The target is a HicA family addiction module toxin from Chloroflexota, possibly just one domain of it: MTQKMPSLKPSEIIRALEKAGYRVVRHTGSHAILWKEGITRPIPVPVHPGELKRDLLSKIFKEAGFTEDQFLLFL

The starting antibody Fv, numbered sequentially along each chain, is: VH: EVQLVESGGGLIQPGGSLRLSCAASGFTFSSKSISWVRQAPGKGLEWVSVIDTGGKPYYADSVKGRFTISRDNSKNTLYLQMSSLRAEDTAVYYCARISVADDSYWGQGTMVTVSS VL: DIQMTQSPFTLSASVGDRVTITCRASQSEFGLFNWYQQKPGKAPKLLIYATDNRASGVPSRFSGSESGTDFTLTISSLQPEDFATYYCQQFNDLPYTFGQGTKVEIK

Predicted complex (target, then binder):
């Protein structure tokens, strides 16, 4: 069964990435910076009130190495 | 104890080929991304290449198409195959585990000299 | 590519001096910078990771910080063993890039 990607807040995206083995390693005021062992670059997640635009959400989970369906498993 | 030991350096003529090895011990090699970083005599550090845990390689523009990074997780060994070598490739080559945590480690390097 | 501008290139100082070395990244939204010390003929040694965390065994006189758009390494009281070359390095995006280095020399 294929589910549509819901609208997500930064905290929900961060929680999903944490379930996937990432951790927040730094905050820069406007971004939480996530990383896990074995990747080659960290993943910045913007931290603001409200939900992320779908294009930015798509960029984030693709940078984390997931298809949309794979990322949904961590929500 | 974490160790990274480079080997395979030497003198080679321009246009030649050379393969560097980095033997790793004291950590779970297969779970780390590992880099090659070089330093020309009297110069600064230059990142060359990294390979992730899935074996996907990444290269500095200066070496793309000439160098190939690879890993053999069964032997805990990182490789750098260098071809079409130029004088500007002359450097000490370090194998390095570079991280955002207090677990970055560097080998002592192997010297590559590209000269007629 | 993230360019790293490290200054100064050379720094002459005396034992006991406070020294500061600055790196400016061309893209300022990333805060994952490492600082390394390198002595002649040796591999670089990690001093500071993730901008402001001291590595194990590194003396407390070494510290890292952000100030506006700059990332700084500070040695609060220079010791004889601190005469070396220092490099900053960004770990935010590929290609990884290093600053040009700062050679700290005895005055």
């Amino acid at each position: 069964m294929t589910q549509k990607m819901p609208s997500l807040k930064p905290s929900e995206i961060i929680r999903a990435l944490e379930k996937a083995g990432y951790r927040v390693v730094r905050h820069t005021g406007s971004h939480a910076i996530l990383w896990k062992e074995g990747i080659t670059r960290p993943i910045p997640v913007p931290v603001h009130p409200g939900e992320l635009k779908r294009d930015l959400l798509s960029k984030i989970f693709k940078e984390a190495g997931f298809t949309e369906d794979q990322f949904l498993l961590f929500l | 104890e974490v160790q990274l030991v480079e080997s395979g350096g030497g003198l080679i003529q321009p246009g030649g080929s050379l393969r560097l090895s980095c033997a790793a011990s004291g950590f779970t090699f297969s779970s780390k991304s590992i880099s090659w970083v070089r330093q020309a005599p009297g110069k600064g550090l230059e990142w060359v290449s990294v390979i992730d845990t899935g074996g996907k390689p990444y290269y500095a523009d200066s070496v793309k198409g000439r160098f190939t990074i690879s890993r053999d997780n069964s032997k805990n060994t990182l490789y750098l195959q260098m071809s079409s070598l130029r004088a500007e490739d002359t450097a000490v080559y370090y194998c390095a585990r570079i991280s955002v945590a207090d677990d970055s480690y560097w080998g002592q390097g192997t010297m590559v000299t590209v000269s007629s | 590519d993230i360019q790293m501008t490290q200054s100064p290139f050379t720094l002459s100082a005396s034992v006991g001096d406070r020294v500061t070395i600055t790196c400016r990244a061309s893209q300022s939204e990333f805060g994952l910078f490492n600082w390394y010390q390198q002595k002649p003929g040796k591999a670089p040694k990690l001093l500071i990771y993730a901008t402001d965390n001291r590595a194990s065994g590194v003396p407390s006189r070494f510290s890292g910080s952000e100030s506006g758009t700059d990332f700084t390494l500070t040695i609060s009281s220079l010791q004889p063993e601190d005469f070396a070359t220092y490099y900053c390095q960004q770990f935010n995006d590929l290609p990884y890039t290093f600053g040009q280095g700062t050679k700290v020399e005895i005055k």

All structures here are computed, and every statement about binding is a prediction drawn from a modeled interface, not a measurement.

The first candidate carries heavy-chain V100D, in CDR-H3, and predicted affinity is essentially unchanged. Valine lies against target Val25 and Trp35, whereas aspartate gives up that nonpolar contact and sits near the like charge of target Glu37. Heavy-chain Asp102 picks up a salt bridge to target Arg23, which may offset the cost. The starting design remains the baseline.

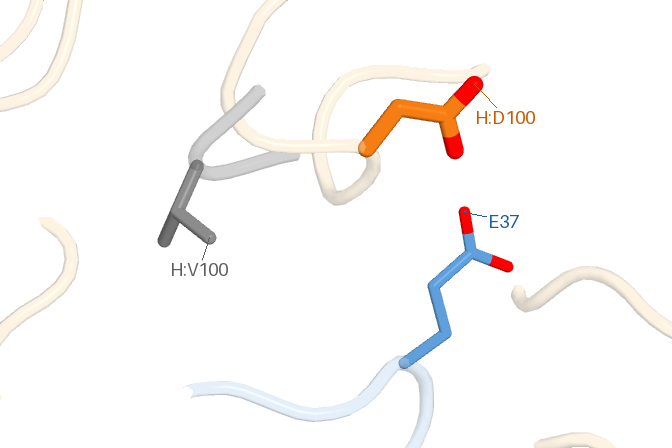
Heavy-chain V100D near target Glu37, with the old binder laid onto the new pose; old side chains are gray, new ones orange and target residues blue. Here and below, any dashes link polar atoms that lie close in one sampled model; a bond that most other predictions lack is treated as absent in the text.

Light-chain L32K, in CDR-L1, is predicted to destabilize the complex. The leucine nestles among target Val25, Arg26, Ile33 and Pro42, and with lysine the model finds no reliable binding arrangement. A positive charge is probably unwelcome in a largely nonpolar patch bordered by an arginine. Leucine stays.

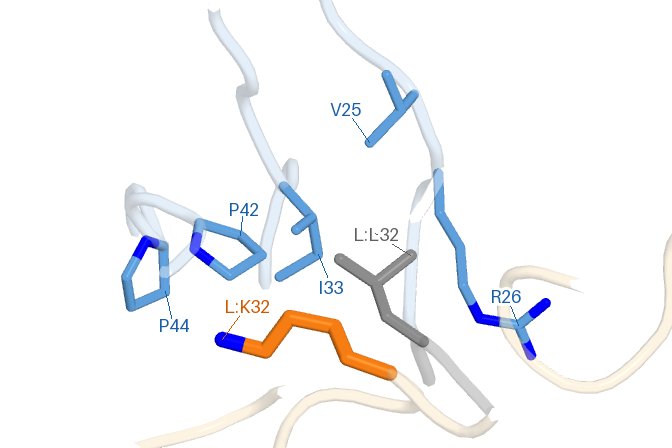
Light-chain L32K with target Val25, Arg26, Ile33, Pro42 and Pro44.

With light-chain L32F, predicted affinity holds steady. Phenylalanine touches the same target residues as leucine, which suggests that the patch accepts another hydrophobic side chain without rewarding the extra bulk. Nearby, light-chain Phe91 gains contact with target Pro42, while light-chain Asp52 loses its salt bridge to target Arg26. The change is not kept.

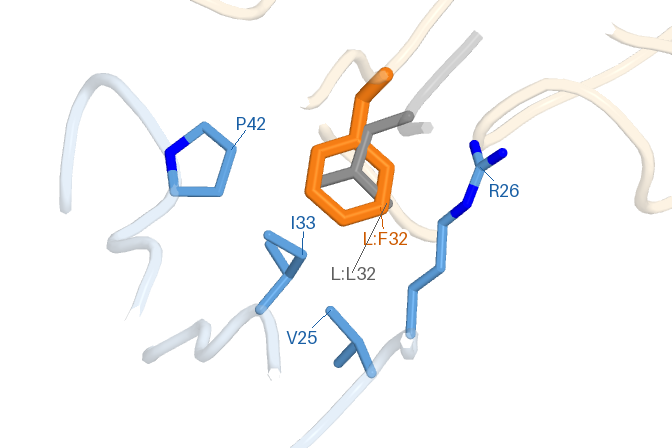
Light-chain L32F with target Val25, Arg26, Ile33 and Pro42.

Pairing heavy-chain S31D and S33F, both in CDR-H1, makes no appreciable difference to predicted stability. Position 31 only grazes the target, whether as serine or aspartate. Phe33 keeps the serine's contact with target Gly38 and adds a hydrogen bond from its backbone to target Glu37, but light-chain Ala50 and Asp52 let go of target Arg26. The gains and losses may cancel, and the baseline stands.

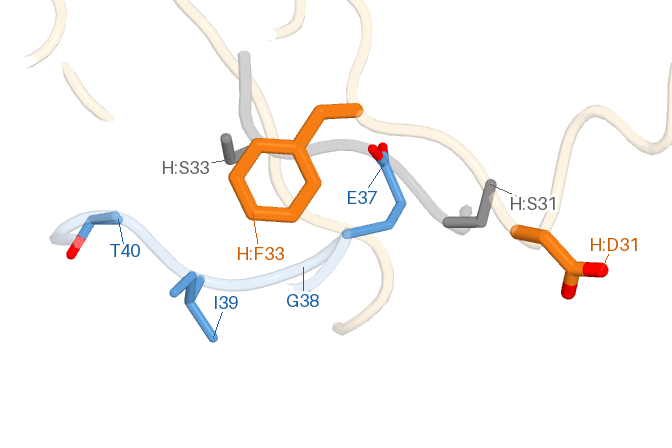
Heavy-chain S31D and S33F beside target Glu37, Gly38, Ile39 and Thr40.

The next candidate combines light-chain L32W with light-chain F91L in CDR-L3, and predicted affinity is much lower. In the baseline, Leu32 occupies the patch around target Ile33 and Pro42, and Phe91 rests on target Trp35. The variant has no dependable pose. Tryptophan could be too large where phenylalanine fits, or leucine could be a poor replacement for the ring at 91, but the pair cannot separate these explanations. Both are dropped.

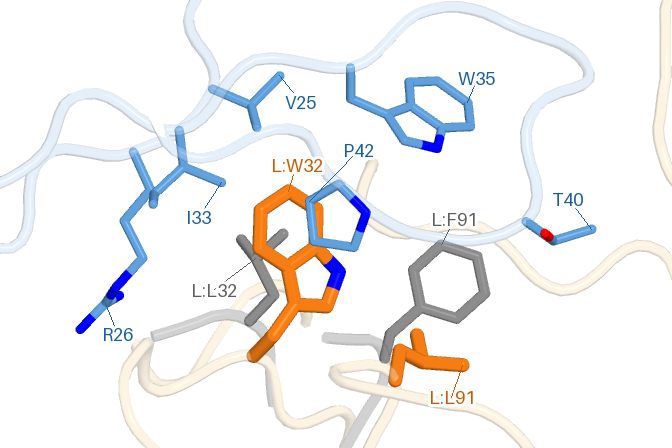
Light-chain L32W and F91L with target Val25, Arg26, Ile33, Trp35, Thr40 and Pro42.

Heavy-chain V100P is predicted to stabilize the complex. Proline retains valine's contact with target Trp35, though not with Val25. Heavy-chain Ser99 now also leans on Trp35, and heavy-chain Ser33 hydrogen-bonds to the backbone of target Gly38. At target Arg26, a hydrogen bond from light-chain Thr51 replaces the bonds from light-chain Ala50 and Asp52, but that exchange also occurs with V100D, so it is unlikely to explain the gain. Proline restricts the backbone and sits well against aromatic rings, so it plausibly holds CDR-H3 in a shape that suits the tryptophan. This candidate becomes the baseline.

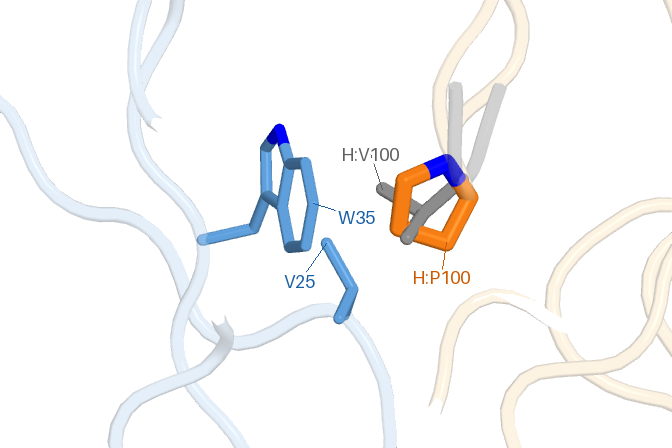
Heavy-chain V100P with target Val25 and Trp35.

On this background, light-chain G31M leaves predicted affinity about where it was. Both glycine and methionine bond to target Arg26 through the CDR-L1 backbone, an interaction that needs no particular side chain. Light-chain Leu32 regains target Val25, while heavy-chain Ser33 and Thr53 lose target Gly38. Glycine is retained.

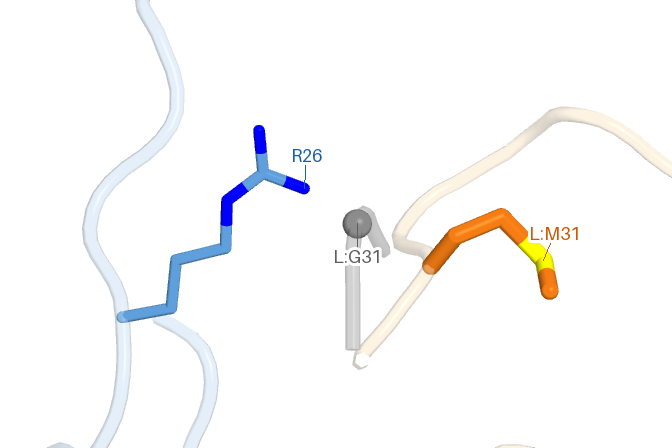
Light-chain G31M beside target Arg26.

Next door, light-chain F30L is predicted to be neutral. Leucine reproduces the phenylalanine's backbone hydrogen bond to target Arg26 and its packing against target Ile33, Pro42 and Pro44. This surface seems to need hydrophobic cover more than an aromatic ring as such. The baseline keeps Phe30.

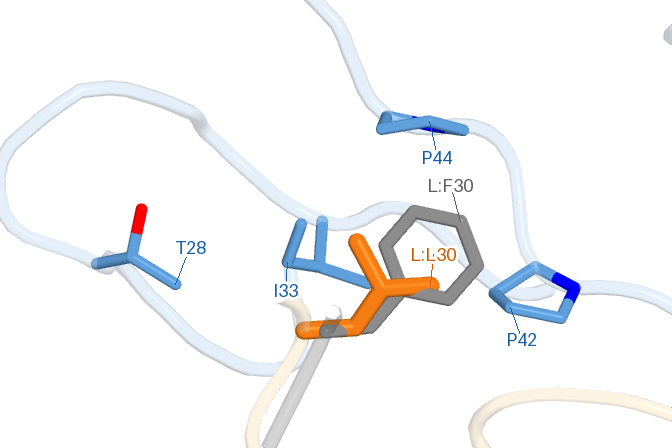
Light-chain F30L with target Thr28, Ile33, Pro42 and Pro44.

Light-chain D93E, in CDR-L3, neither raises nor lowers predicted affinity noticeably. Aspartate forms a salt bridge with target Arg41, but the longer glutamate merely brushes target Thr40. The pose shifts too, with heavy-chain contacts moving from target Gly38 toward Glu37. The bridge therefore looks dispensable, although the rearrangement may mask its loss. The change is set aside.

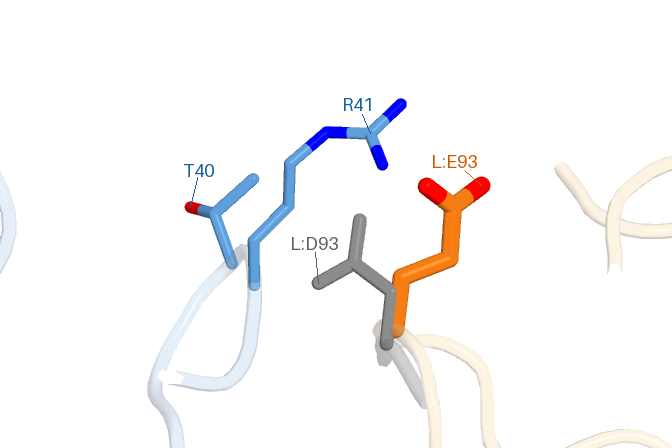
Light-chain D93E with target Thr40 and Arg41, the old binder laid onto the new pose.

Heavy-chain S99P places another proline in CDR-H3, and the modeled complex is about as stable as before. The new ring lies on target Trp35, as the serine does, while heavy-chain Ser33 and Thr53 slip off target Gly38. With Pro100 already present, further stiffening may have little to offer. Ser99 stays.

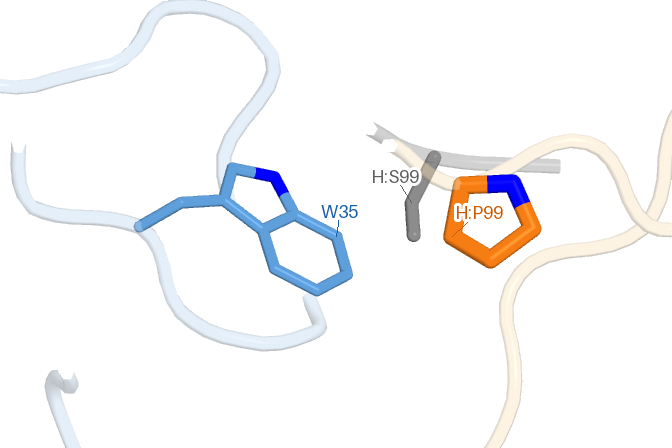
Heavy-chain S99P against target Trp35.

Heavy-chain S33D together with light-chain T51V, in CDR-L2, gives no real change in predicted affinity. Asp33 engages the target loop more broadly than serine, hydrogen-bonding to the backbone of Gly38 and Ile39, but it brings its charge close to target Glu37. Val51 still lies against target Arg26 but lacks threonine's hydroxyl and its hydrogen bond. Heavy-chain Tyr58 and light-chain Tyr96 also lose interactions with target Thr40. The result looks like a trade, and neither change is adopted.

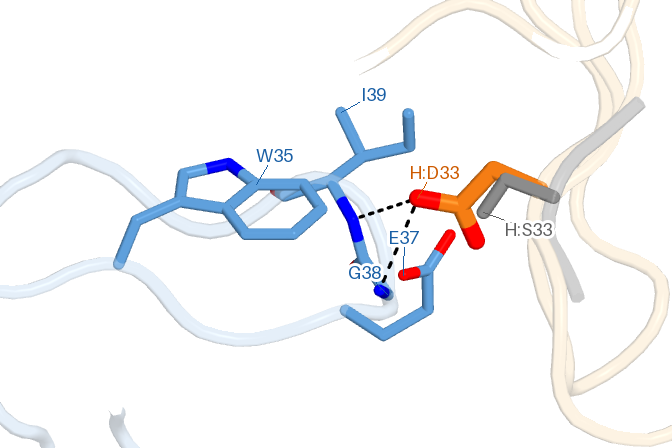
Heavy-chain S33D with target Trp35, Glu37, Gly38 and Ile39, the old binder laid onto the new pose.

For light-chain L94Q, in CDR-L3, predicted stability is level with the baseline. Leucine only skims target Thr40 and Arg41, whereas glutamine settles against target Ile39. Meanwhile the heavy chain loses packing on target Gly38 and Thr40, so contact seems to move around this loop without improving overall. Leucine remains.

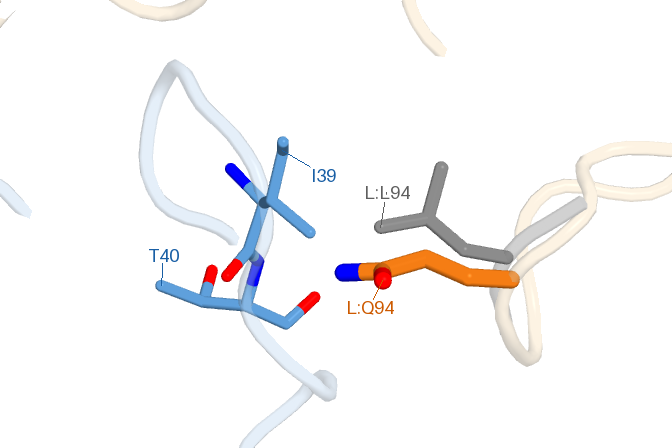
Light-chain L94Q with target Ile39 and Thr40, the old binder laid onto the new pose.

Another candidate joins heavy-chain P100W to light-chain F91M, and predicted affinity is comparable to the baseline's. Where proline touches only target Trp35, tryptophan also reaches target Val25, Thr40, Arg41 and Pro42. Position 91, by now a marginal contact, stays marginal as methionine. Hydrogen bonds from heavy-chain Ser33 to target Gly38 and from light-chain Thr51 to target Arg26 disappear. Broader packing may compensate for those losses and for proline's rigidity, but the pair is not carried forward.

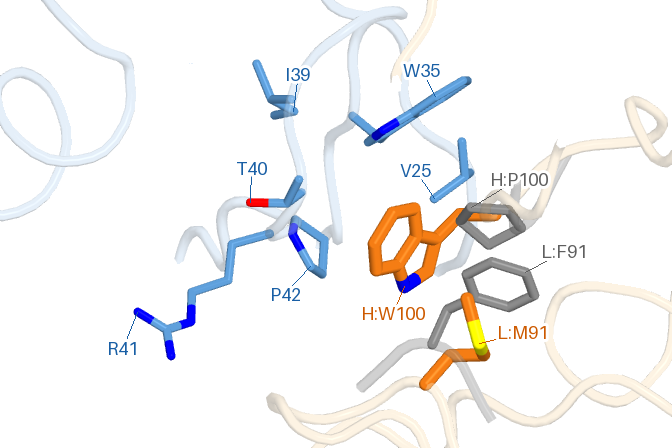
Heavy-chain P100W and light-chain F91M with target Val25, Trp35, Ile39, Thr40, Arg41 and Pro42.

Heavy-chain S33K is predicted to destabilize the complex severely. Serine sits against target Gly38 and bonds to its backbone. Lysine bonds to the backbone of target Ile39 instead and makes no salt bridge with nearby Glu37, while heavy-chain Thr53 and light-chain Tyr96 lose their packing on target Gly38 and Thr40. Size alone is an unlikely cause, since phenylalanine and aspartate are tolerated here in paired changes, both keeping contact with Gly38. More probably, a long, positively charged side chain unseats the fit around this loop. Serine is kept.

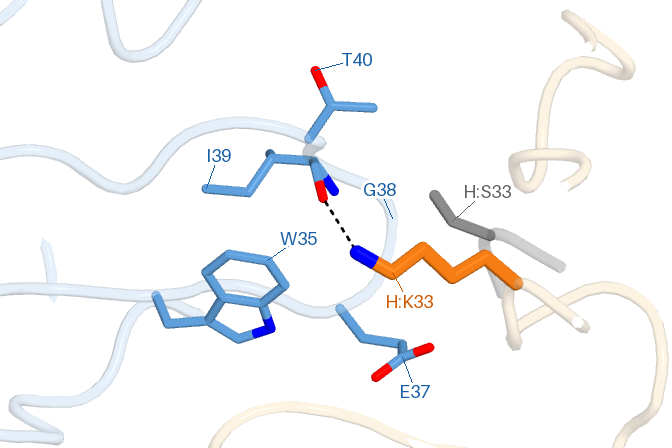
Heavy-chain S33K with target Trp35, Glu37, Gly38, Ile39 and Thr40.

With heavy-chain K32Y, in CDR-H1, and light-chain D93S, predicted affinity is higher. Tyr32 preserves the lysine's packing against target Glu37 without its salt bridge, and Ser93 gives up the bridge to target Arg41 and makes no consistent contact. The contacts do not explain the gain. Exposed salt bridges often contribute little once the cost of shedding water is paid, and tyrosine may offer the glutamate a broader surface, but neither change is tested alone. Both enter the baseline.

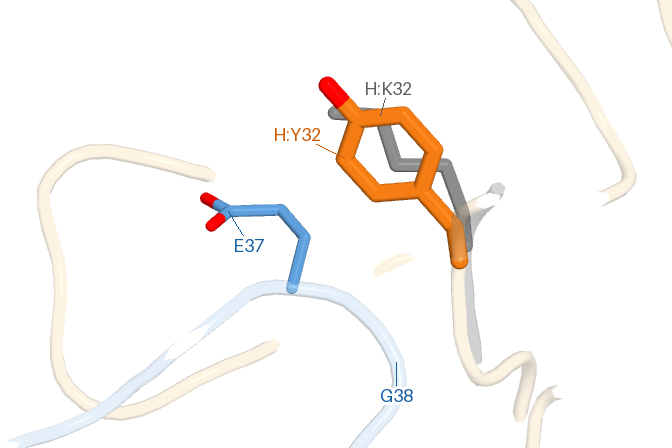
Heavy-chain K32Y with target Glu37 and Gly38.

Heavy-chain A101E, in CDR-H3, combined with light-chain F91S lowers predicted affinity. Alanine hardly reaches target Arg23 and Val25, whereas glutamate forms a salt bridge with Arg23 and lies against target Trp35. Ser91 retains only a faint contact with Trp35. The pose shifts, and heavy-chain Tyr32 loses target Glu37 while heavy-chain Ser33 loses its hold on target Gly38 and Ile39. Either the new charge or the missing ring could be responsible, and both changes are discarded.

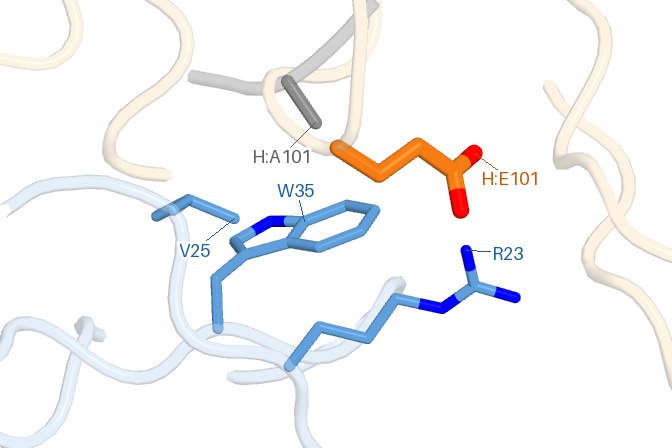
Heavy-chain A101E with target Arg23, Val25 and Trp35.

The best design carries heavy-chain K32Y and V100P with light-chain D93S. Its predicted affinity is much higher than the starting design's, although the modeled interface is only moderately confident. Its sequence is: VH: EVQLVESGGGLIQPGGSLRLSCAASGFTFSSYSISWVRQAPGKGLEWVSVIDTGGKPYYADSVKGRFTISRDNSKNTLYLQMSSLRAEDTAVYYCARISPADDSYWGQGTMVTVSS VL: DIQMTQSPFTLSASVGDRVTITCRASQSEFGLFNWYQQKPGKAPKLLIYATDNRASGVPSRFSGSESGTDFTLTISSLQPEDFATYYCQQFNSLPYTFGQGTKVEIK

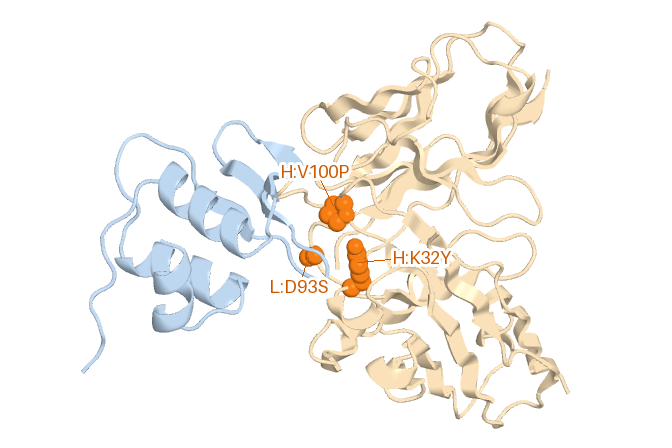
The final complex, with the target pale blue, the binder pale orange and side chains that differ from the start shown as orange spheres.

For this target, the predictions favor hydrophobic cover over Ile33, Pro42 and Pro44, supplied by leucine or phenylalanine at light-chain positions 30 and 32. Target Arg26 is held by the CDR-L1 backbone, light-chain Thr51 and a salt bridge from light-chain framework Glu66. Target Trp35 is well served by heavy-chain Ser99 and Pro100, the proline being the only improvement traced to a single change. The target loop from Glu37 to Thr40 suits close packing and hydrogen bonds to its backbone, with heavy-chain Tyr32 at Glu37, heavy-chain Ser33 and Thr53 at Gly38, and heavy-chain Val50 and Tyr58 plus light-chain Tyr96 at Thr40.

The predictions argue against lysine at light-chain 32 or heavy-chain 33. They also caution against the pairings of light-chain L32W with F91L and of heavy-chain A101E with light-chain F91S. Extra contacts and salt bridges are no assurance of higher predicted affinity, and the favored design does without the original bridges to target Glu37 and Arg41.